# Tuning a minibinder against human EF-hand calcium-binding domain-containing protein 10

Target sequence: METSSRELQAAEYLEKHQIKEVVSYLTSALLFFRPEKPKEYLISLLERLRIAKVTGVAFPFFMDNSNIVAMFEMMDSSGRGTISFVQYKEALKTLGLCTEDEDLQDDGHKITLDKFKEEVNKRMKEI

Starting binder sequence: SFYMKVFEKMLLEAAMVPVEEDDPEEAEKQMKEELEKVVKENYKGGDPKQLSMLEMLSEIAVYILMIPMN

The two are predicted to dock like this:
Amino acid sequence: METSSRELQAAEYLEKHQIKEVVSYLTSALLFFRPEKPKEYLISLLERLRIAKVTGVAFPFFMDNSNIVAMFEMMDSSGRGTISFVQYKEALKTLGLCTEDEDLQDDGHKITLDKFKEEVNKRMKEI
Amino acid sequence: SFYMKVFEKMLLEAAMVPVEEDDPEEAEKQMKEELEKVVKENYKGGDPKQLSMLEMLSEIAVYILMIPMN
């Protein structure tokens, strides 16, 4: 019943560094993208996490479809089914899927949910 | 599931190392040694795909736990 002091400290270490959240993220990414080389894919995601932690840059956080939809719906407060280019660019930056140097073209068209999902999923695969 | 239970054990066992060891290089070595034991405990019957998966999880666990030590 009683857990050892060392085991309690290890569990605290896992919680402090959000290791369970990292595991959940990696599992979701594997199930969603089904990469041909899963080990290499996971290591690339972890290296981006390491860089984001050291530099403070946004982590390219995998979201399942429901989380992507929820993010879009939060931005589309009026329920029009579209978001602005500014909202789209900020969303990609928040997800860590757009670099500071990337010149996203604003052609004046609003961004639909389907286009947002497609672009997020495309960029998550390119990591 | 079997792999997730083993992975959770790997994370806990490896996380005990930084409790006592501050040197990242020595901690990584000790984590690898501990997780070799976990792989051996959970590998049964010579299925090479199971062994490959357990070894991958072991490598990922070390990588994950080394991030905070930098």
């Amino acid at each position: 019943m009683e857990t050892s002091s060392r085991e309690l400290q290890a569990a605290e270490y896992l919680e402090k560094h959000q290791i369970k959240e990292v595991v959940s993220y990696l599992t979701s990414a594997l199930l969603f993208f089904r990469p041909e080389k899963p080990k290499e894919y996971l290591i690339s995601l972890l290296e981006r996490l390491r860089i984001a932690k050291v530099t403070g840059v946004a982590f390219p956080f995998f979201m399942d479809n429901s989380n992507i939809v929820a993010m879009f719906e939060m931005m589309d407060s009026s329920g029009r089914g579209t978001i602005s280019f500014v909202q789209y660019k900020e969303a990609l930056k928040t997800l860590g899927l757009c670099t500071e140097d990337e010149d996203l073209q604003d052609d004046g068209h609003k961004i639909t949910l389907d286009k947002f999902k497609e672009e997020v999923n495309k960029r998550m695969k390119e990591i | 599931s079997f792999y997730m239970k083993v992975f959770e054990k790997m994370l806990l066992e490896a996380a005990m190392v930084p409790v006592e060891e501050d040197d990242p290089e020595e901690a990584e070595k000790q984590m690898k040694e501990e997780l070799e034991k976990v792989v051996k405990e959970n590998y049964k019957g010579g299925d090479p795909k199971q062994l490959s998966m357990l070894e991958m999880l072991s490598e990922i666990a070390v990588y994950i736990l080394m991030i905070p030590m930098n």

The target was human EF-hand calcium-binding domain-containing protein 10, and the 70-residue minibinder met its helical surface with two helices. Binder helix 1 ran along target R6, E7, Q9, A10, Y13 and L14, and also reached I19 and V23. Binder helix 3 covered hydrophobic target residues including I19, V22, L42, I43 and L46, ending near Y13 and H17. Salt bridges joined binder E20 to target R6 and binder E59 to target K39.

All structures and binding effects described here were computed, not measured. Each candidate was built from and compared with the parent, meaning the best design up to that point.

## 1. L12W/Y63I

The L12W/Y63I variant, set against the starting design, was a weaker predicted binder. Binder L12 had rested on target E7 and A10, while Y63 had lain against target I43 and L46 and hydrogen-bonded to E47. The candidate could not be placed reliably, so its contacts offered no explanation, and neither substitution could be blamed alone. The starting design remained the parent.

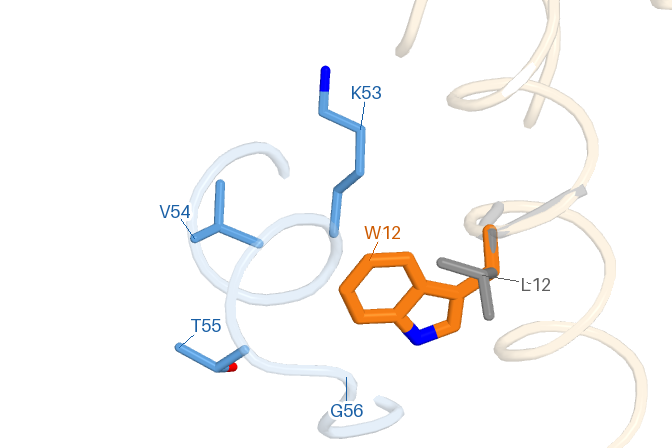
L12W with the old binder laid onto the new pose, showing the old side chain in gray, the new one in orange and target K53, V54, T55 and G56 in blue. The close-ups each come from a single predicted structure, whose polar contacts are dashed; the text counts only contacts that most of the models share.

## 2. K49E

When K49E was introduced, predicted binding held about steady. Neither lysine nor glutamate at this helix 3 position kept contact with the target, which may be why reversing the charge mattered little. Some contacts shifted elsewhere, including loss of the hydrogen bond from binder Y63 to target E47. The substitution was not kept.

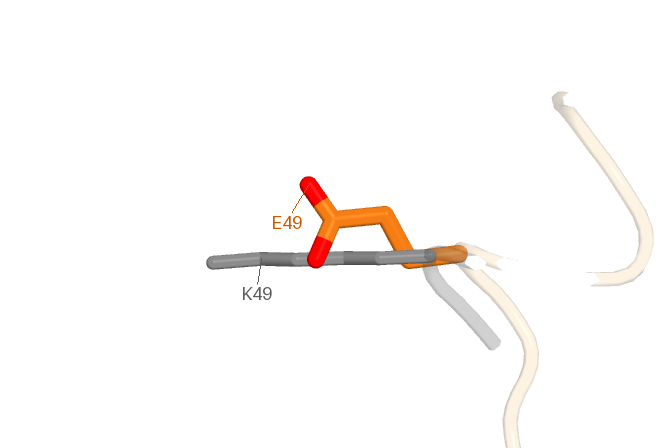
K49E, with no target residue close enough to be drawn.

## 3. I60V/P68I

I60V/P68I was predicted to disfavor complex formation. In helix 3, I60 had nestled against target L42 and L46, and P68 against target Y13 and H17. Valine may have underfilled the first site, or isoleucine may have fitted the second poorly, but no dependable structure emerged to distinguish these ideas. The parent stayed.

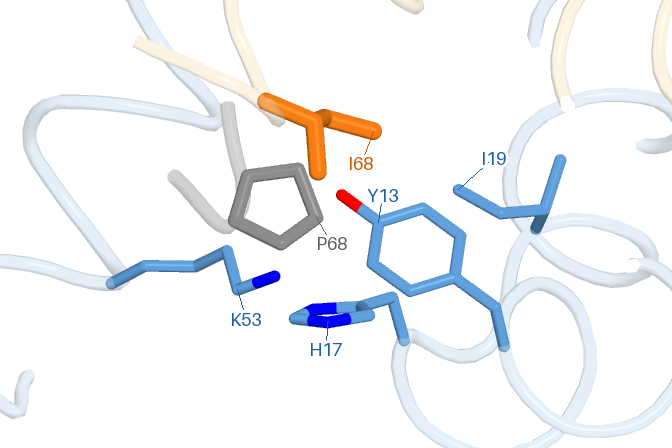
P68I with target Y13, H17, I19 and K53.

## 4. L12F

Modeling suggested that, upon L12F, the binder probably lost affinity. The helix 1 leucine had touched target E7 and A10, whereas the phenylalanine's placement was uncertain. A rigid aromatic ring may fit less easily than leucine against this stretch of target helix. L12 was retained.

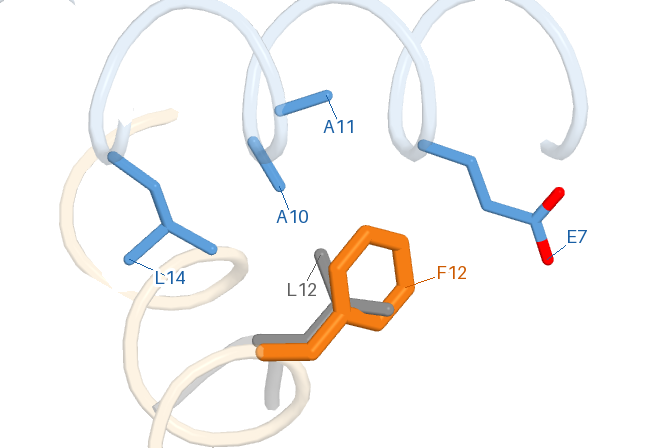
L12F with target E7, A10, A11 and L14.

## 5. Y63R

What Y63R did to predicted binding was strengthen it. The arginine in helix 3 still leaned on target I43, but lacked the tyrosine's contact with L46 and hydrogen bond to E47. A positive charge near acidic E47 may have helped, although no salt bridge appeared and the contacts alone did not explain the gain. This candidate became the parent.

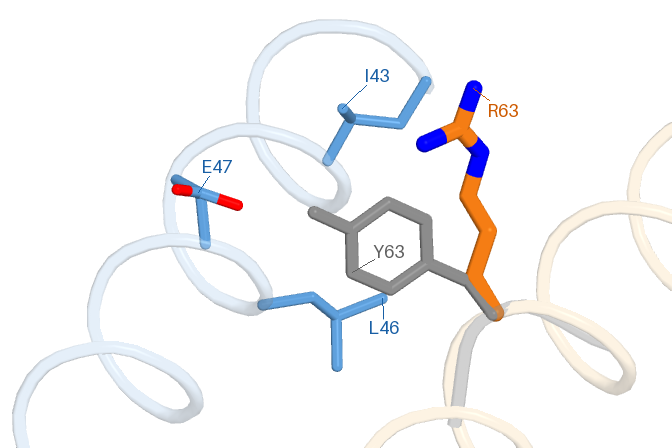
Y63R with target I43, L46 and E47.

## 6. L12M/P68F

With L12M/P68F, the binder was predicted to hold the target about as firmly. Binder M12 reached target A10, A11 and L14, where this parent's leucine touched only A10. Binder F68 kept proline's contacts with target Y13 and H17, added I19, K53 and F59, and made a backbone hydrogen bond to Y13. However, binder I64 lost target L26, and binder L65 lost target I19. Wider reach brought no evident net benefit, and the parent stayed.

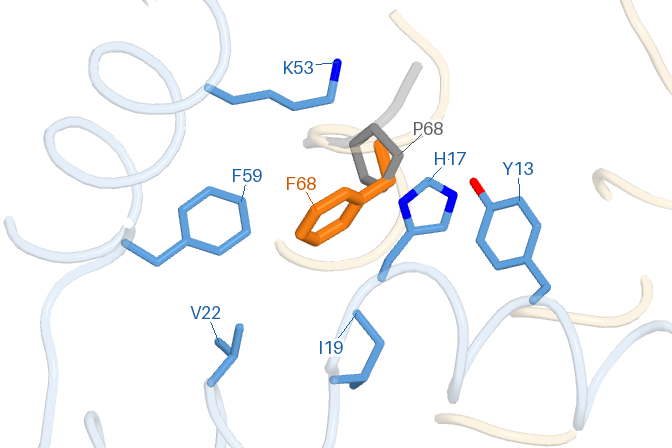
P68F with target Y13, H17, I19, V22, K53 and F59.

## 7. P18V/Q30K

The P18V/Q30K variant was a stronger predicted binder than its parent. Binder V18 lay against target Y13 as proline had, while position 30 in helix 2 made no lasting target contact before or after. Binder V19 gained contact with target Y13, and binder L65 traded target I19 for L14. Replacing proline may have let helix 1 settle better, but the substitutions were not tested separately. Both were carried forward.

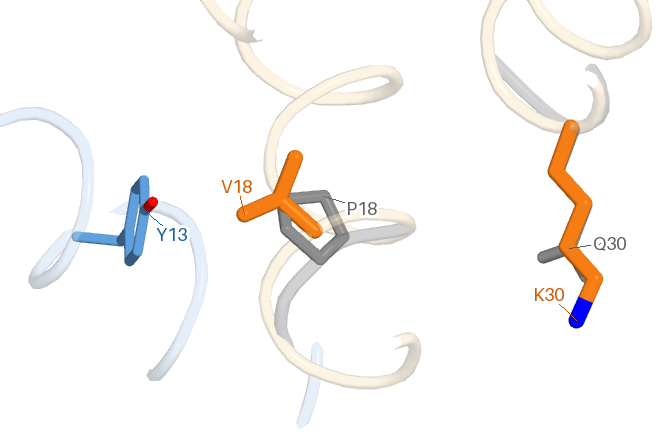
P18V/Q30K with target Y13.

## 8. M16E/V18L

Introducing M16E/V18L gave much looser predicted binding, with no trustworthy bound arrangement. Binder M16 had spanned target R6, E7 and A10, and V18 had met target Y13. Glutamate could have sacrificed hydrophobic packing while placing a negative charge near E7, and leucine could have crowded Y13. Either might have been responsible, and both were discarded.

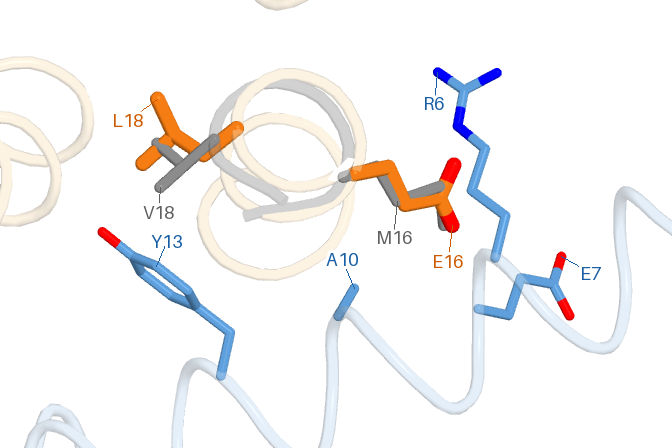
M16E/V18L with target R6, E7, A10 and Y13.

## 9. K49E/P68A

K49E/P68A was predicted to favor complex formation. Position 49 still had no steady partner. Binder A68 preserved the contacts with target Y13 and H17, and both it and I67 gained backbone hydrogen bonds to target K53. Binder L11 also picked up target L14, and I67 picked up target L46.

Alanine suits a helix better than proline and may have helped the end of helix 3 approach K53. Since K49E alone had been neutral in an earlier parent, P68A was the likelier cause. Both entered the new parent.

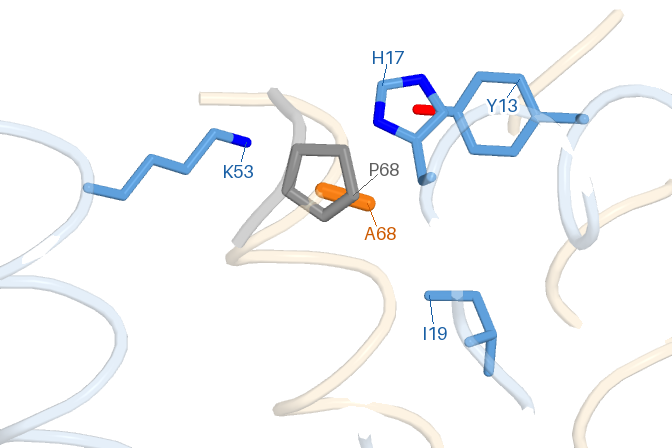
P68A with target Y13, H17, I19 and K53.

## 10. M56Y/N70W

Modeling suggested that, upon M56Y/N70W, the binder lost a great deal of affinity. M56 in helix 3 had rested on target K39, while N70 in the terminal loop had only grazed target K53. One or both aromatic replacements may have been too bulky, but the complex was too uncertain to locate a clash. Neither was kept.

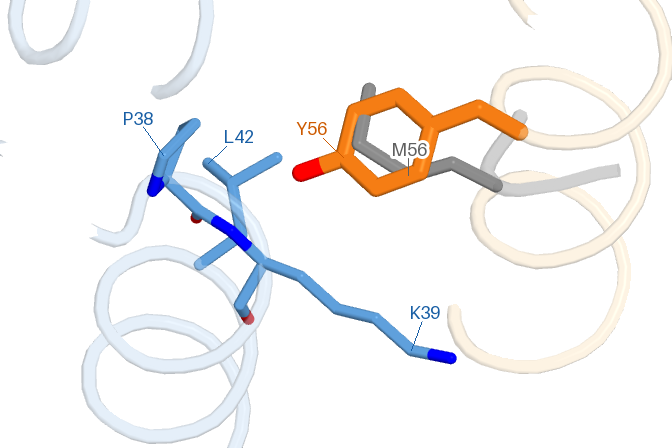
M56Y with target P38, K39 and L42.

## 11. E55Q/A68P

The effect of E55Q/A68P on predicted binding was to weaken it. Position 55 in helix 3 had no persistent target contact in either form. The restored P68 still touched target Y13 and H17, but the backbone hydrogen bonds from binder positions 67 and 68 to target K53 disappeared, as did the contact of binder L11 with target L14. This pointed toward proline without clearing E55Q. The parent stayed.

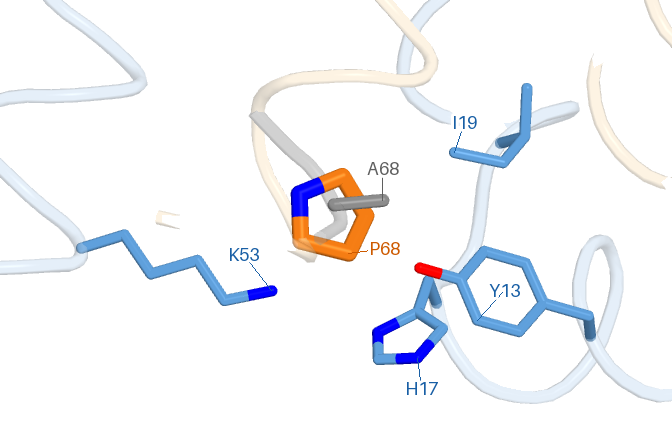
A68P with target Y13, H17, I19 and K53.

## 12. I67D

With I67D, the modeled binder held the target less firmly. Isoleucine in helix 3 had packed against target L46 and R50, with a backbone hydrogen bond to K53. Aspartate merely brushed L46 and R50, and binder I60 and I64 each lost some packing. Binder R63 exchanged its contact with target I43 for a salt bridge to E47, which did not compensate. Despite the positive charges nearby, this site apparently preferred a hydrophobic side chain, and I67 was retained.

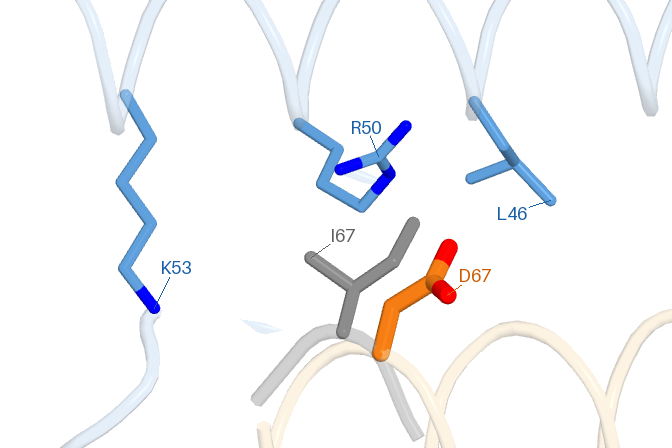
I67D with target L46, R50 and K53.

## 13. E20Y/M69Y

The E20Y/M69Y variant, set against the parent, was a roughly equivalent predicted binder. Y20 in helix 1 stayed against target R6 but gave up the salt bridge. In helix 3, Y69 made a backbone hydrogen bond to target Y13, which methionine had scarcely reached. Binder L12 lost target E7, and binder I64 lost target V22. Gains and losses may have balanced, and the pair was not adopted.

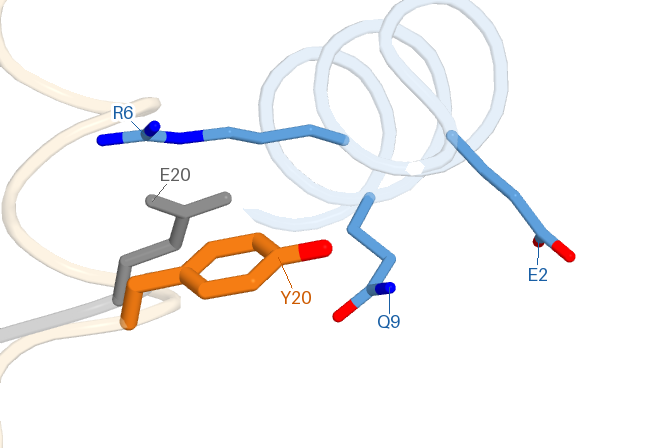
E20Y with target E2, R6 and Q9.

## 14. L11Y

When L11Y was introduced, computed binding stayed about level. The tyrosine in helix 1 kept leucine's contacts with target L14 and I19 and extended to K20 and V23. Binder M4 and M56 gained target T27 and P38, respectively, but binder L12 lost target E7 and A10, and M16 also lost A10. The ring seemed to fit at the cost of packing farther along the helix. The parent kept L11.

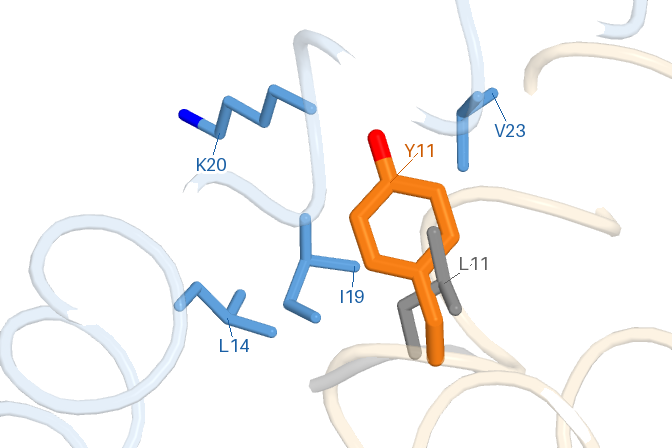
L11Y with target L14, I19, K20 and V23.

## 15. V18Y

V18Y was predicted to strongly disfavor complex formation. Valine had sat against target Y13, and with tyrosine the binder found no convincing placement. As a lone substitution, this suggested that position 18 had little room for a large side chain, consistent with the tolerated proline and valine and the poor result of the pair containing leucine. V18 stayed.

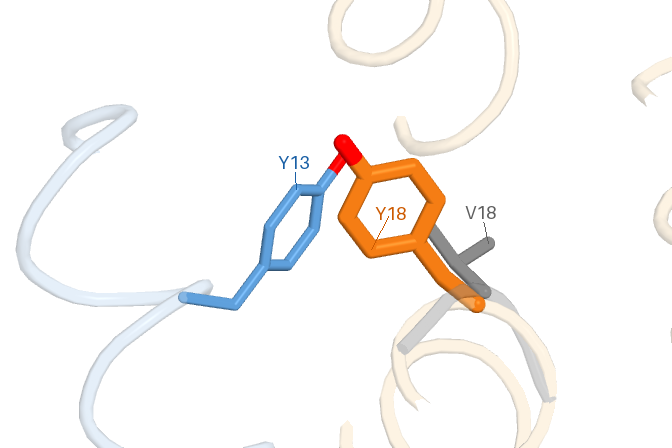
V18Y with target Y13.

## 16. L12E

Modeling suggested that, upon L12E, the binder lost affinity. Leucine had packed against target E7 and A10, whereas glutamate only skimmed A10 and L14. Binder L11 and L65 lost target L14, and I67 lost its backbone hydrogen bond to target K53. A carboxylate probably suited neither the nonpolar A10 nor the like-charged E7. The candidate was dropped.

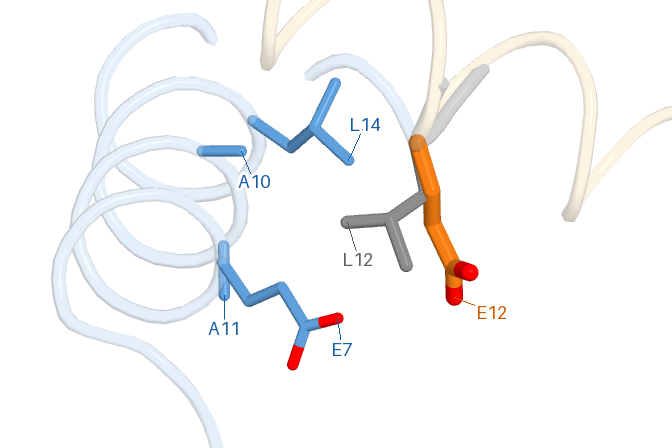
L12E with target E7, A10, A11 and L14.

## 17. A15S/E20W

What A15S/E20W did to predicted binding was weaken it greatly. Binder S15 occupied alanine's place against target A10 and L14, and W20 touched target R6 without the former salt bridge. Along helix 1, binder L11, L12 and M16 lost target L14, E7 and R6, respectively.

Placing a hydroxyl against a nonpolar patch may have been costly, especially as the salt bridge had been dispensable in E20Y/M69Y. The bulk of tryptophan remained another possible cause. Neither substitution was kept.

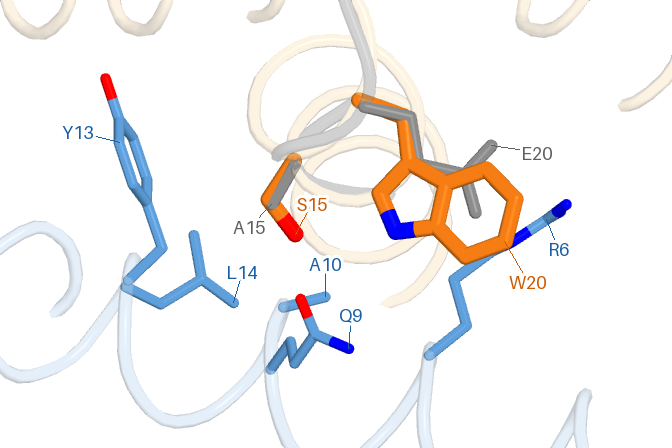
A15S/E20W with target R6, Q9, A10, Y13 and L14.

## 18. A15Y/I67V

With A15Y/I67V, the binder was expected to hold the target far less firmly, and its position could not be resolved with confidence. Binder A15 had fitted against target A10 and L14, where tyrosine might force the helices apart. Valine might also have thinned the packing of binder position 67 against target L46 and R50. The effects could not be separated, and the parent stayed.

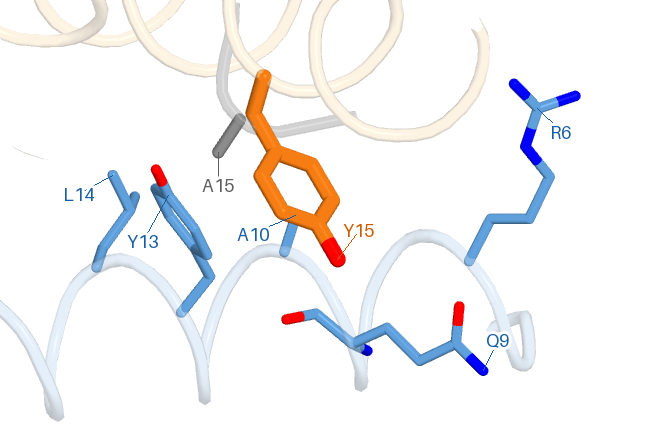
A15Y with target R6, Q9, A10, Y13 and L14.

## 19. A68P

The A68P variant was a weaker predicted binder than the parent. Proline kept the contacts with target Y13 and H17 but lacked alanine's backbone hydrogen bond to K53. Binder L11, I60 and I64 also lost target L14, L46 and V22, respectively. This reversal isolated position 68 and supported a benefit from alanine itself, plausibly through backbone geometry. A68 was retained.

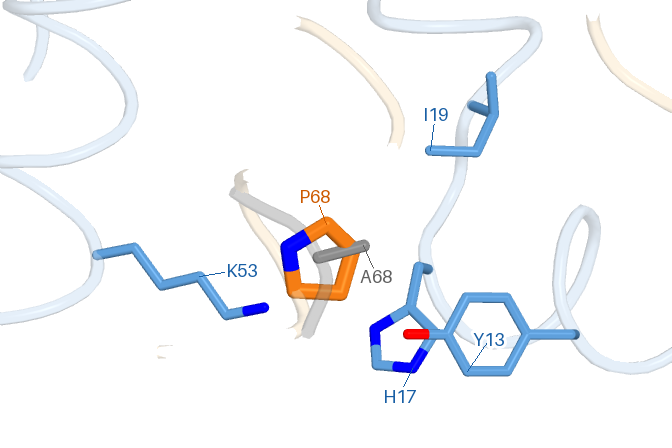
A68P with target Y13, H17, I19 and K53.

## The resulting design

The best design was candidate 9, carrying P18V/Q30K/K49E/Y63R/P68A. It was predicted to bind far better than the starting design, with moderate confidence in its modeled interface.

Final binder sequence: SFYMKVFEKMLLEAAMVVVEEDDPEEAEKKMKEELEKVVKENYKGGDPEQLSMLEMLSEIAVRILMIAMN

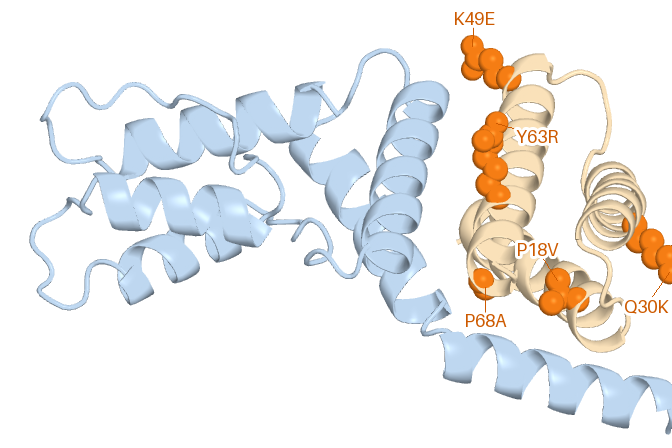
The whole final complex, with the target in pale blue, the binder in pale orange and the side chains that differ from the start as orange spheres.

## What this target wants from a binder

On binder helix 1, the predictions favored closely fitting nonpolar side chains: A15 against target A10 and L14, compact V18 against target Y13, and L12 and M16 beside target E7 and A10. Binder F7, L11 and V19 extended this face, with position 11 tolerating tyrosine. Binder E20 paired with target R6, although that salt bridge did not appear essential.

On helix 3, they favored hydrophobic I60, I64, L65 and I67 across target Y13, L14, I19, V22, L42 and L46, with binder M56 and E59 meeting target K39. Of these, only I67 was tested alone. Arginine was preferred to tyrosine at binder position 63, and alanine to proline at 68, where the backbone could engage target K53.

The predictions argued against acidic residues at binder positions 12 and 67, tyrosine at 18, proline at 68 and probably phenylalanine at 12. Polar or bulky replacements for A15, glutamate at 16 and aromatics at 56 or 70 were also suspect, though tested only in pairs. Larger side chains that reached more of the target brought no predicted advantage when packing was lost elsewhere.